Changes to a minibinder against a bacterial pyrophosphokinase

The target is bacterial 2-amino-4-hydroxy-6-hydroxymethyldihydropteridine pyrophosphokinase, an enzyme of folate synthesis.

Target sequence: MARHIAYIGLGSNLGDRYSNLARAVDRIRQLPSTLVEGQSGNYLTAPMGPRDQPDFLNSVIGISTEMSPGGLLDALKEIEKSLGREETYRWGPRLIDIDILLYDEIVIDEEDLKIPHPRMHEREFALEPLCEIAPDALHPAMGKTVEQILRELRNK

Starting 68-residue binder: EIYITFRIDGPLDDEDVDELIEFVRERAARSPEYREAALAMMRGLLAEPFFENEELAERVRAEYRRLQ

The predicted pose of the binder on its target:
């Protein structure tokens, strides 16, 4: 089966945020035919304006995988559920958010699967860590590199 | 939505605090909205044990007071 490069955004604003990110990465390493090829540092994210929510801790990893985009999404959502279930109520807030940012240079726009992530180009907390590990990665819908998108976002 | 982000991988040491102070000053100079975000970030860091020692936390606290 062909191997693919994907970039995965991770975020946590509840509980031990460092541990939540680390455990998510460990679970992703256990996925079939999947290798973690790069990992950003962690980034503290403060939203503009008054908020009652705690700051998020965000990171991005790069993986190589034989999993399809849909199979990967399903697996990542199961990891989200598993980690949340271990730390909170069954229906409590999730401790971790896991998103597919990019998968090769493909575009998928289906009801339950959107790649590139539809909001990544507006989110410094996704772009900054992604740019750390893959500044030249192409956003195929925009025809721009991650570095270009981050630079343009910061100049607005 | 606009956010500010700062790289943090463990307890902040001297060099991290130097970088943080430079970062919050630059962001705060951009606009009132960026200034609010920079102040909020410093408040969040000061409320938890993110610093290697209290002297480093006090440096950030002094910067917070300066920018208020």
């Amino acid at each position: 089966m062909a191997r693919h490069i994907a970039y995965i955004g991770l975020g946590s604003n509840l509980g031990d945020r460092y541990s939540n990110l680390a455990r998510a990465v460990d679970r992703i390493r256990q996925l079939p035919s999947t290798l973690v090829e790069g990992q950003s540092g962690n980034y503290l994210t403060a939203p503009m304006g008054p908020r009652d929510q705690p700051d998020f801790l965000n990171s991005v990893i790069g993986i190589s995988t034989e999993m399809s985009p849909g199979g990967l999404l399903d697996a990542l959502k199961e990891i989200e559920k598993s980690l949340g279930r271990e730390e909170t109520y069954r229906w409590g807030p999730r401790l971790i958010d896991i998103d597919i940012l990019l998968y090769d240079e493909i575009v998928i726009d289906e009801e339950d699967l959107k790649i590139p992530h539809p909001r990544m180009h507006e989110r410094e907390f996704a772009l900054e860590p992604l740019c750390e590990i893959a500044p030249d990665a192409l956003h195929p819908a925009m025809g721009k590199t991650v570095e270009q998108i981050l630079r343009e976002l910061r100049n607005k | 939505e606009i956010y500010i982000t700062f790289r943090i991988d463990g307890p902040l040491d001297d060099e991290d605090v130097d970088e943080l102070i430079e970062f919050v000053r630059e962001r705060a100079a951009r606009s009132p909205e960026y200034r609010e975000a920079a102040l909020a970030m410093m408040r969040g860091l000061l409320a938890e044990p993110f610093f290697e020692n209290e002297e480093l936390a006090e440096r950030v606290r002094a910067e917070y007071r300066r920018l208020q």

The site centres on a target strand running from Asn42 to Pro47, followed by Met48 in a loop. Arg17, Tyr18, Asp55, Leu57 and Glu132 lie around it. The binder pairs its first strand with this segment through backbone hydrogen bonds and rests its second helix against target Leu44, Ala46 and Met48.

All structures and effects here are computed by structure prediction, not measured. Each mutant is made from, and compared with, the best design so far, called the parent sequence. Changed residues always belong to the binder.

1. Methionine 41, which lies in the second helix against target Leu44 and Ala46, is changed to isoleucine. The predicted association with the target is essentially unaltered, and the parent sequence stays. Isoleucine keeps both contacts and adds target Thr45, while binder Asp9 loses a hydrogen bond to target Asn42. Either hydrophobic side chain appears adequate here.

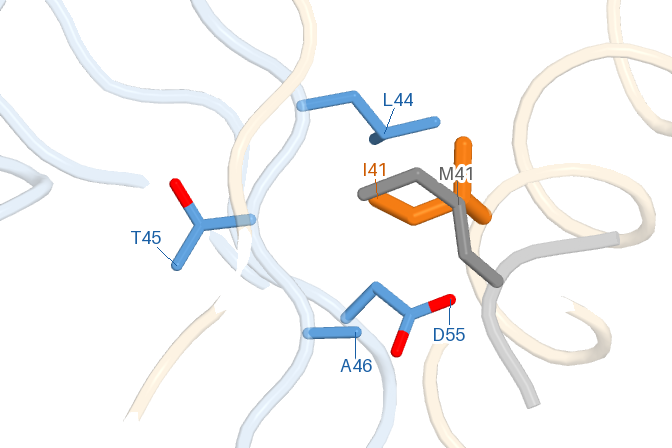
Methionine 41 (gray) to isoleucine (orange), with target Leu44, Thr45, Ala46 and Asp55 (blue). Here and below, any dashes link polar atoms that lie close in one sampled model; the description keeps to bonds found in a majority of the models.

2. Isoleucine 2, a loop residue that touches target Met48 and shares a backbone hydrogen bond with it, becomes aspartate. The modelled interaction gains strength over the parent sequence, and the change is kept. Aspartate preserves the backbone bond and forms a salt bridge with target Arg51. Binder Ile4 also reaches target Met48, and binder Ile8 reaches target Tyr18 and Leu57, so both charge pairing and packing may contribute.

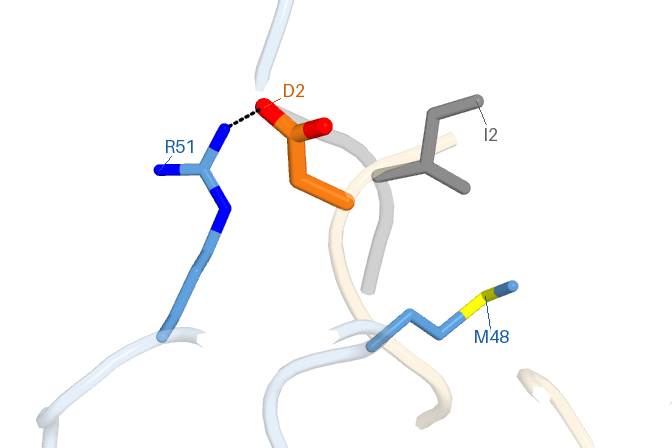
Isoleucine 2 to aspartate, with target Met48 and Arg51.

3. This mutant combines isoleucine 4 to glutamine with glutamate 33 to arginine. Binder Ile4 pairs with the backbone of target Ala46 and leans on target Met48, which binder Glu33 only grazes. The binder is predicted to hold on far more loosely, and both changes are dropped. No reliable binding arrangement emerges. A polar amide may suit the methionine surface poorly, but the charge reversal could also be responsible.

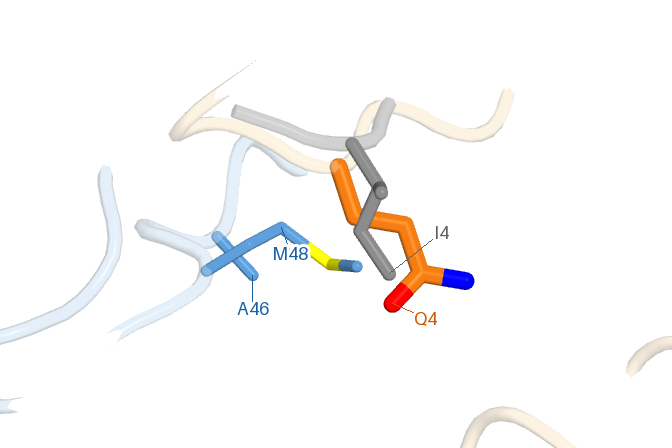
Isoleucine 4 to glutamine, with target Ala46 and Met48.

4. Aspartate 9 is changed to isoleucine and alanine 37 to phenylalanine. The loop aspartate skims target Tyr18, Gly41 and Asn42, while the helical alanine sits against target Met48. This mutant is expected to stick far worse than the parent sequence and is set aside. Its placement is uncertain. A large ring may not fit where a methyl group did, although neither change is tested alone.

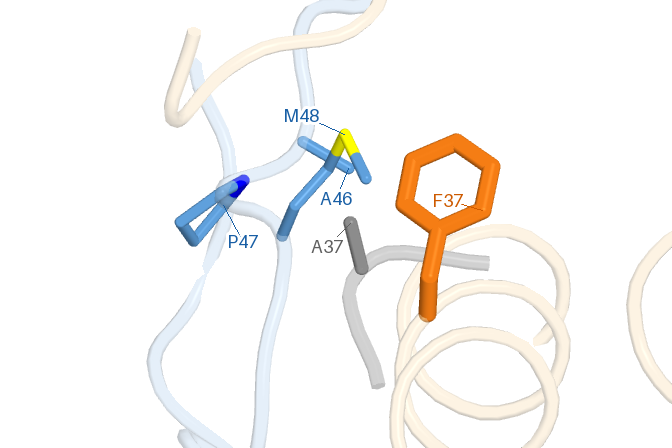
Alanine 37 to phenylalanine, with target Ala46, Pro47 and Met48.

5. Tyrosine 3 becomes leucine and glutamate 48 becomes glutamine. The tyrosine covers target Thr45, Ala46, Pro47 and Phe125, and the glutamate forms a salt bridge with target Arg17. The binder is computed to engage the target far less tightly, so the parent sequence stands. An aromatic ring and a charge disappear together, and without a dependable structure their effects cannot be separated.

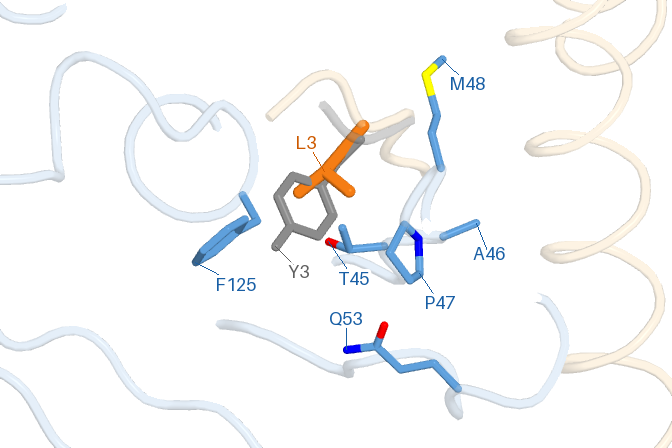
Tyrosine 3 to leucine, with target Thr45, Ala46, Pro47 and Phe125.

6. Phenylalanine 6 to tryptophan accompanies glutamate 33 to alanine. Binder Phe6 pairs with the backbone of target Leu44, whereas binder Glu33 only brushes target Met48 and Gly49. Together the changes weaken the predicted association, and neither is kept. The mutant has no well-defined position on the target. The larger indole might disturb strand pairing, but that remains conjecture.

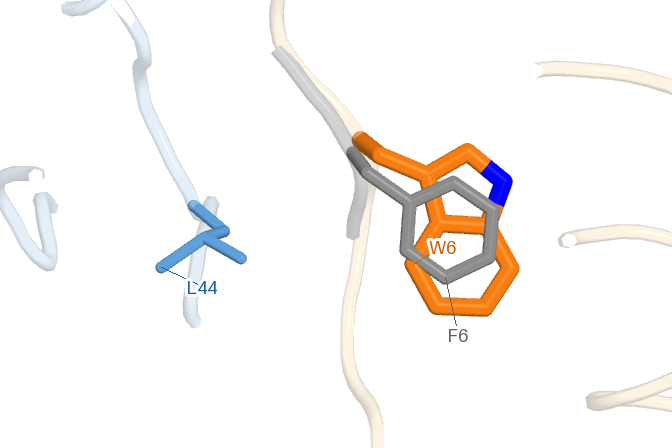
Phenylalanine 6 to tryptophan, with target Leu44.

7. The changes are aspartate 9 to tyrosine, alanine 37 to isoleucine and alanine 40 to serine. Binder Ala37 rests on target Met48, while the aspartate lightly touches target Tyr18, Gly41 and Asn42, and binder Ala40 just reaches target Asp55. The modelled interaction loses much strength, and the mutant is discarded. It cannot be placed reliably. Crowding at position 37 is again plausible but unproven.

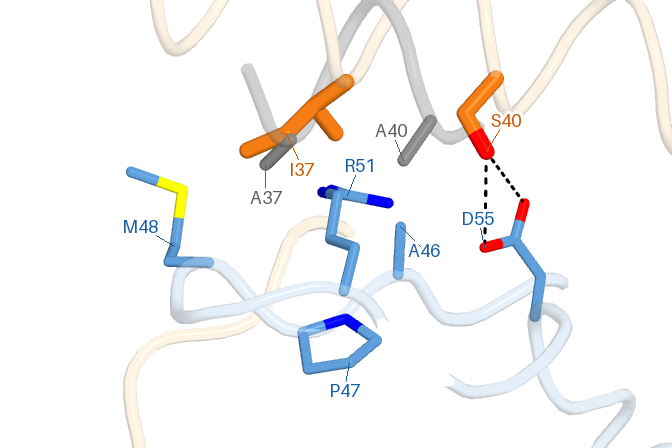
Alanine 37 to isoleucine and alanine 40 to serine, with target Met48, Arg51 and Asp55.

8. Alanine 37, in contact with target Met48, is changed on its own to aspartate. The binder is predicted to hold on far more loosely, so alanine stays. Although the new contacts are uncertain, this effect belongs to one position. A snug, nonpolar space that tolerates neither charge nor bulk would explain it, and would agree with the phenylalanine and isoleucine mutants.

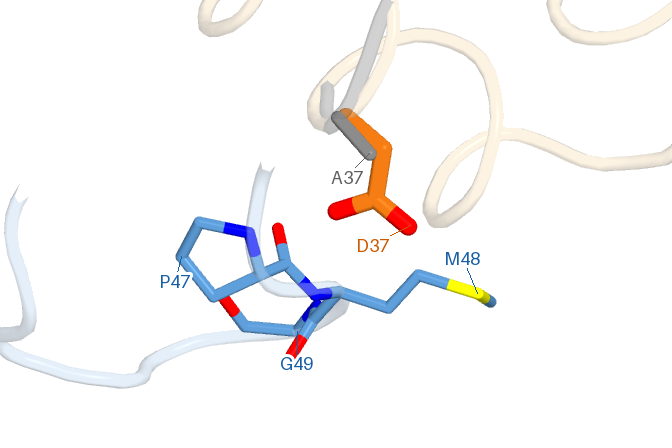
Alanine 37 to aspartate, overlaid on the parent structure, with target Pro47, Met48 and Gly49.

9. Methionine 41, lying over target Leu44 and Ala46, becomes leucine. This binder is expected to stick about as well as the parent sequence, which is retained. Leucine covers the same residues, though binder Ile8 loses touch with target Leu57. As with isoleucine, hydrophobic character seems to matter more than exact shape.

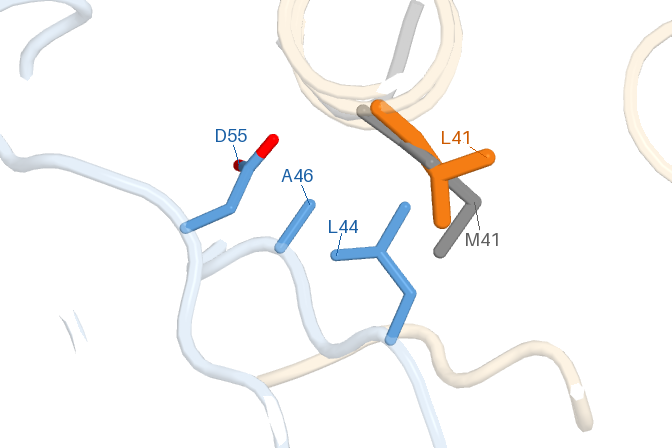
Methionine 41 to leucine, with target Leu44, Ala46 and Asp55.

10. Glutamate 48 and phenylalanine 50, in the loop after the second helix, both become methionine. The glutamate pairs with the charge of target Arg17, and the ring lies against target Arg17 and Tyr18. The mutant is computed to engage the target more tightly and becomes the parent sequence. Binder Met48 now rests on target Arg17 and binder Met50 on target Tyr18, while binder Ile4 and Ile8 lose some packing. Flexible nonpolar chains may fit this surface well enough to outweigh the lost salt bridge, but neither change can be credited alone.

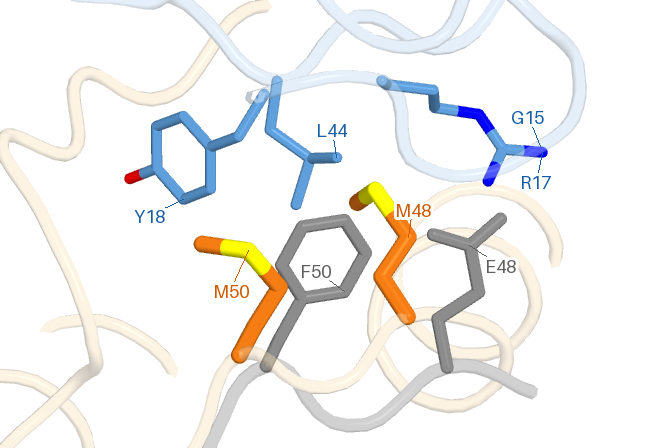
Glutamate 48 and phenylalanine 50 to methionine, with target Arg17, Tyr18 and Leu44.

11. Aspartate 2 is changed to glutamate. In the current parent structure it bonds to the backbone of target Met48 but no longer shows the salt bridge to target Arg51. The predicted association is about the same, and aspartate stays. Glutamate keeps the backbone bond and adds packing against that methionine, suggesting that either acidic side chain serves.

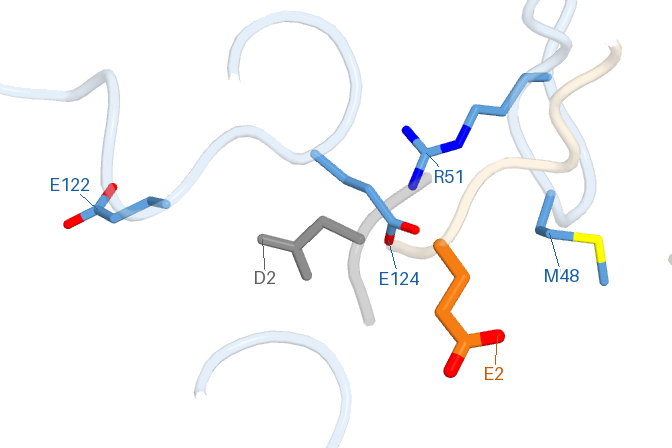
Aspartate 2 to glutamate, with target Met48, Arg51, Glu122 and Glu124.

12. Tyrosine 3 becomes phenylalanine and isoleucine 8 becomes valine. The tyrosine covers target Thr45, Ala46, Pro47 and Phe125, while the isoleucine touches target Asn42 and Leu57. The modelled interaction loses a great deal of strength, and both changes are dropped. Phenylalanine keeps the ring contacts, and valine keeps its backbone bond to target Asn42 but falls short of Leu57. That lost packing may matter, though the contacts hardly explain so large a drop.

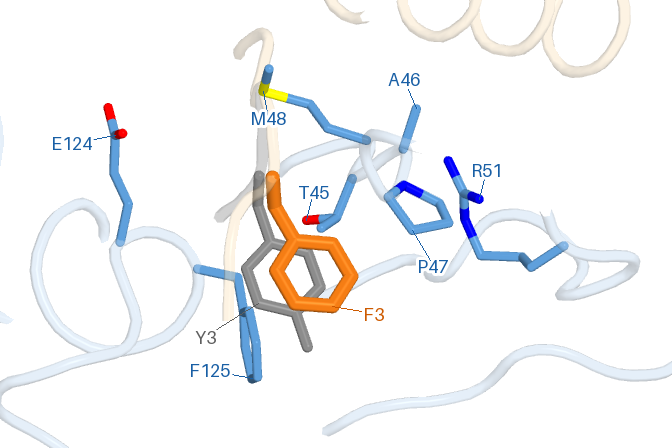
Tyrosine 3 to phenylalanine, with target Thr45, Ala46, Pro47 and Phe125.

13. Tyrosine 3, still spread over target Thr45, Ala46, Pro47 and Phe125, is changed to alanine. The binder is predicted to hold on more tightly, and alanine is carried forward. It scarcely reaches the target, but binder Thr5 now touches target Tyr43 and moves its hydrogen bond from target Glu128 to Thr45. Binder Pro49 also meets target Asp16. Removing the bulk may let the strand settle more favorably, so a side chain rich in contacts is not necessarily helpful.

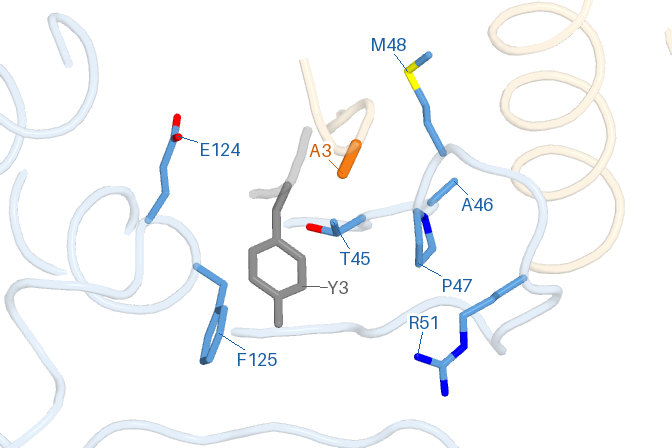
Tyrosine 3 to alanine, with target Thr45, Pro47, Met48 and Phe125.

14. This mutant changes glutamate 1 to valine, arginine 7 to methionine and isoleucine 8 to leucine. The glutamate grazes target Met48, the arginine lies on target Tyr43 and forms a salt bridge with Glu132, and the isoleucine meets target Asn42 and Leu44. The mutant is expected to stick far worse and is not kept. No trustworthy arrangement is found. Loss of the salt bridge is one possible cause among several.

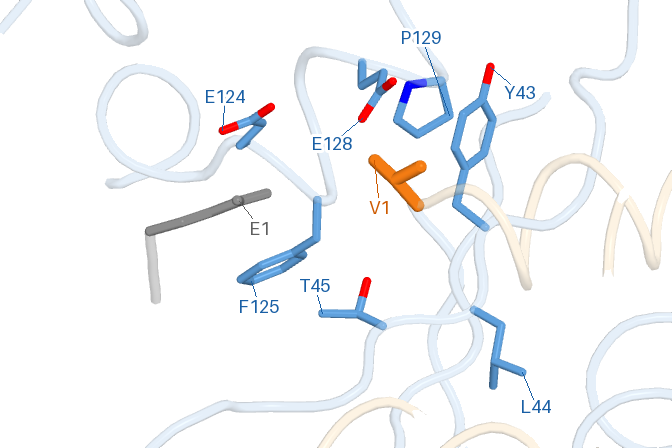
Glutamate 1 to valine, overlaid on the parent structure, with target Tyr43, Leu44, Thr45 and Phe125.

15. Isoleucine 8, which pairs with the backbone of target Asn42 and touches target Leu44, becomes phenylalanine. The binder is computed to engage the target far more tightly, giving a new parent sequence. The backbone bond persists, and the ring lies against target Tyr18, Asn42 and Leu57. Binder Asp9 gains a hydrogen bond to target Asn42, despite nearing the like charge of Glu132. The broad ring probably fills this patch better than smaller aliphatic chains do.

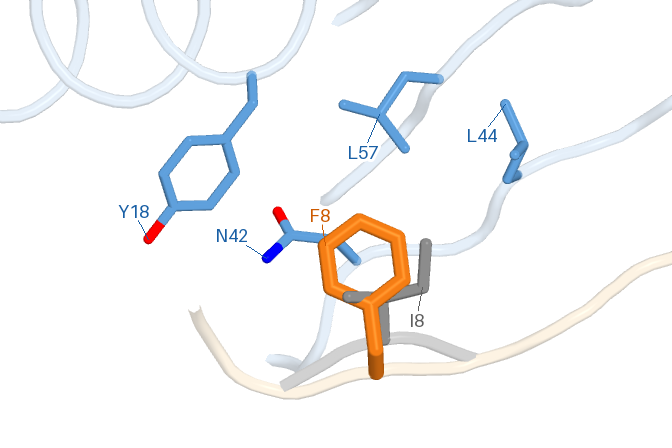
Isoleucine 8 to phenylalanine, with target Tyr18, Asn42, Leu44 and Leu57.

16. The changes are glutamate 1 to arginine, phenylalanine 8 to glutamine and alanine 40 to phenylalanine. Binder Phe8 sits among target Tyr18, Asn42 and Leu57, while binder Glu1 and Ala40 only skim target Met48 and Asp55, respectively. The predicted association weakens greatly, and the parent sequence stands. The mutant's position is unresolved. Losing the ring at position 8 is a reasonable explanation, though the other changes may contribute.

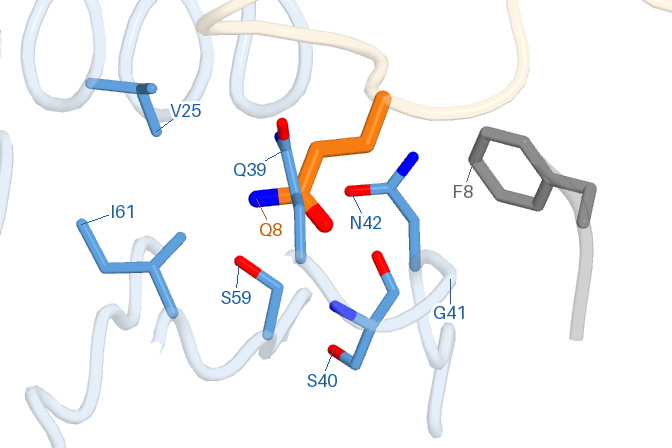
Phenylalanine 8 to glutamine, overlaid on the parent structure, with target Ser40, Gly41 and Asn42.

17. Alanine 40, on the second helix and just within reach of target Asp55, becomes serine. The modelled interaction keeps about the strength of the parent sequence, and alanine stays. The new hydroxyl forms a hydrogen bond to that aspartate, which may do little more than replace bonds to water.

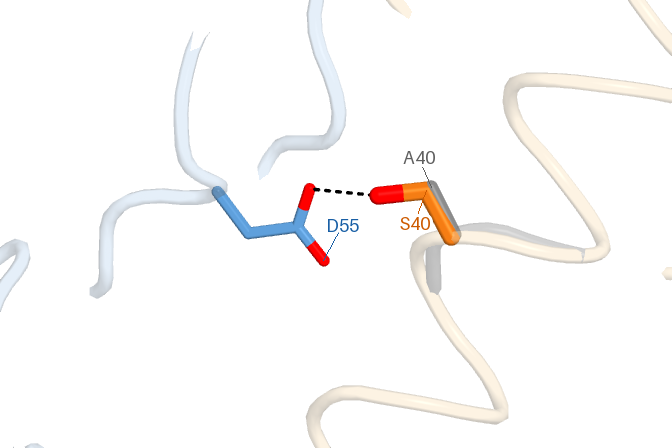
Alanine 40 to serine, with target Asp55.

18. Along the second helix, glutamate 33 is changed to alanine, methionine 41 to isoleucine and glycine 44 to threonine. The glutamate touches target Met48, the methionine covers target Leu44 and Ala46, and the glycine hardly meets target Arg17 and Asp55. The binder is predicted to hold on more tightly, and all three changes are kept. Alanine gives up most of its contact, isoleucine covers the same patch as before, and threonine fits against target Arg17, Leu44 and Asp55, hydrogen bonding to the aspartate. Filling the space beside glycine is a plausible benefit, but no mutant isolates it.

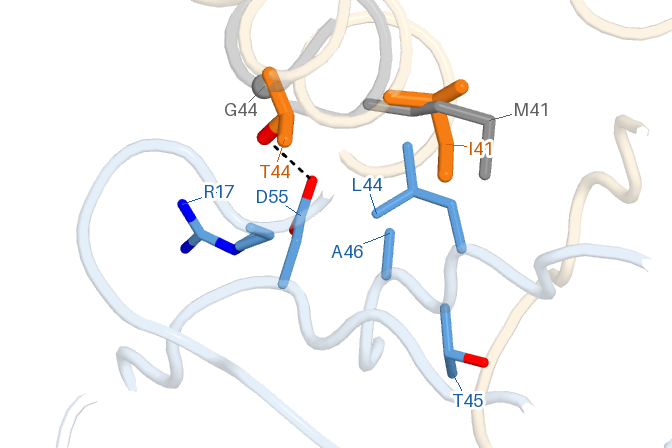
Methionine 41 to isoleucine and glycine 44 to threonine, with target Arg17, Leu44, Ala46 and Asp55.

19. Alanine 33, which brushes target Met48, becomes valine, and methionine 50, which rests on target Tyr18, becomes alanine. The mutant is expected to stick about as well as the parent sequence and is not adopted. Valine presses on target Met48 and binder Pro49 meets target Asp16, while position 50 loses steady contact. These effects may cancel, or each may be small.

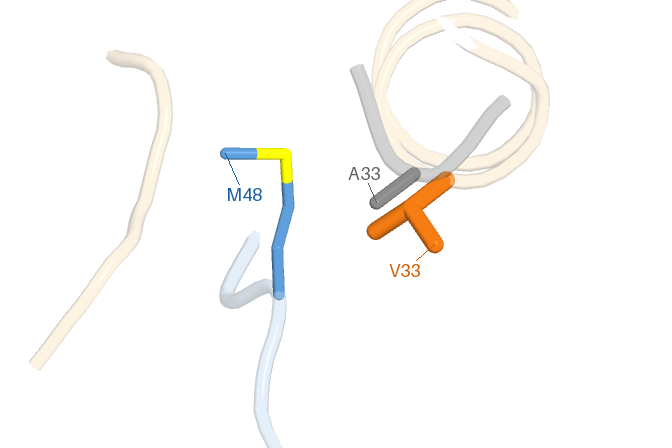
Alanine 33 to valine, with target Met48.

The best design is mutant 18, which is predicted to bind far better than the starting binder and has a confidently modelled interface. It carries Asp2, Ala3, Phe8, Ala33, Ile41, Thr44, Met48 and Met50.

Final sequence: EDAITFRFDGPLDDEDVDELIEFVRERAARSPAYREAALAIMRTLLAMPMFENEELAERVRAEYRRLQ

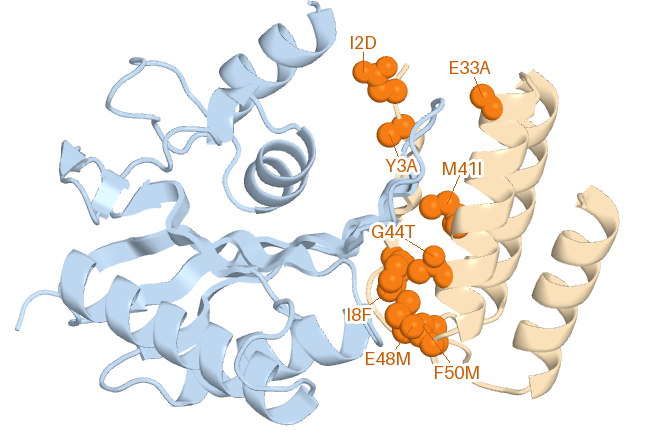
The final complex, with the target pale blue, the binder pale orange and side chains that differ from the start as orange spheres.

The predictions favor a binder whose positions 2, 4, 6 and 8 pair with the backbone of target Met48, Ala46, Leu44 and Asn42, respectively. The clearest side-chain gain comes from phenylalanine at position 8, against target Tyr18 and Leu57. An acidic residue is favored at position 2 and alanine at position 3. Binder Ile4, Phe6 and Arg7, the last paired with target Glu132, seem worth preserving, although they are only ever changed alongside other residues.

On the second helix, the predictions favor a small alanine at position 37 against target Met48, and accept methionine, leucine or isoleucine at position 41. Threonine at position 44 and methionines at 48 and 50 cover the surface around target Arg17, Tyr18 and Asp55, with support from combined changes only. The predictions argue most directly against aspartate at position 37, and more tentatively against bulk there or a small or polar side chain at position 8.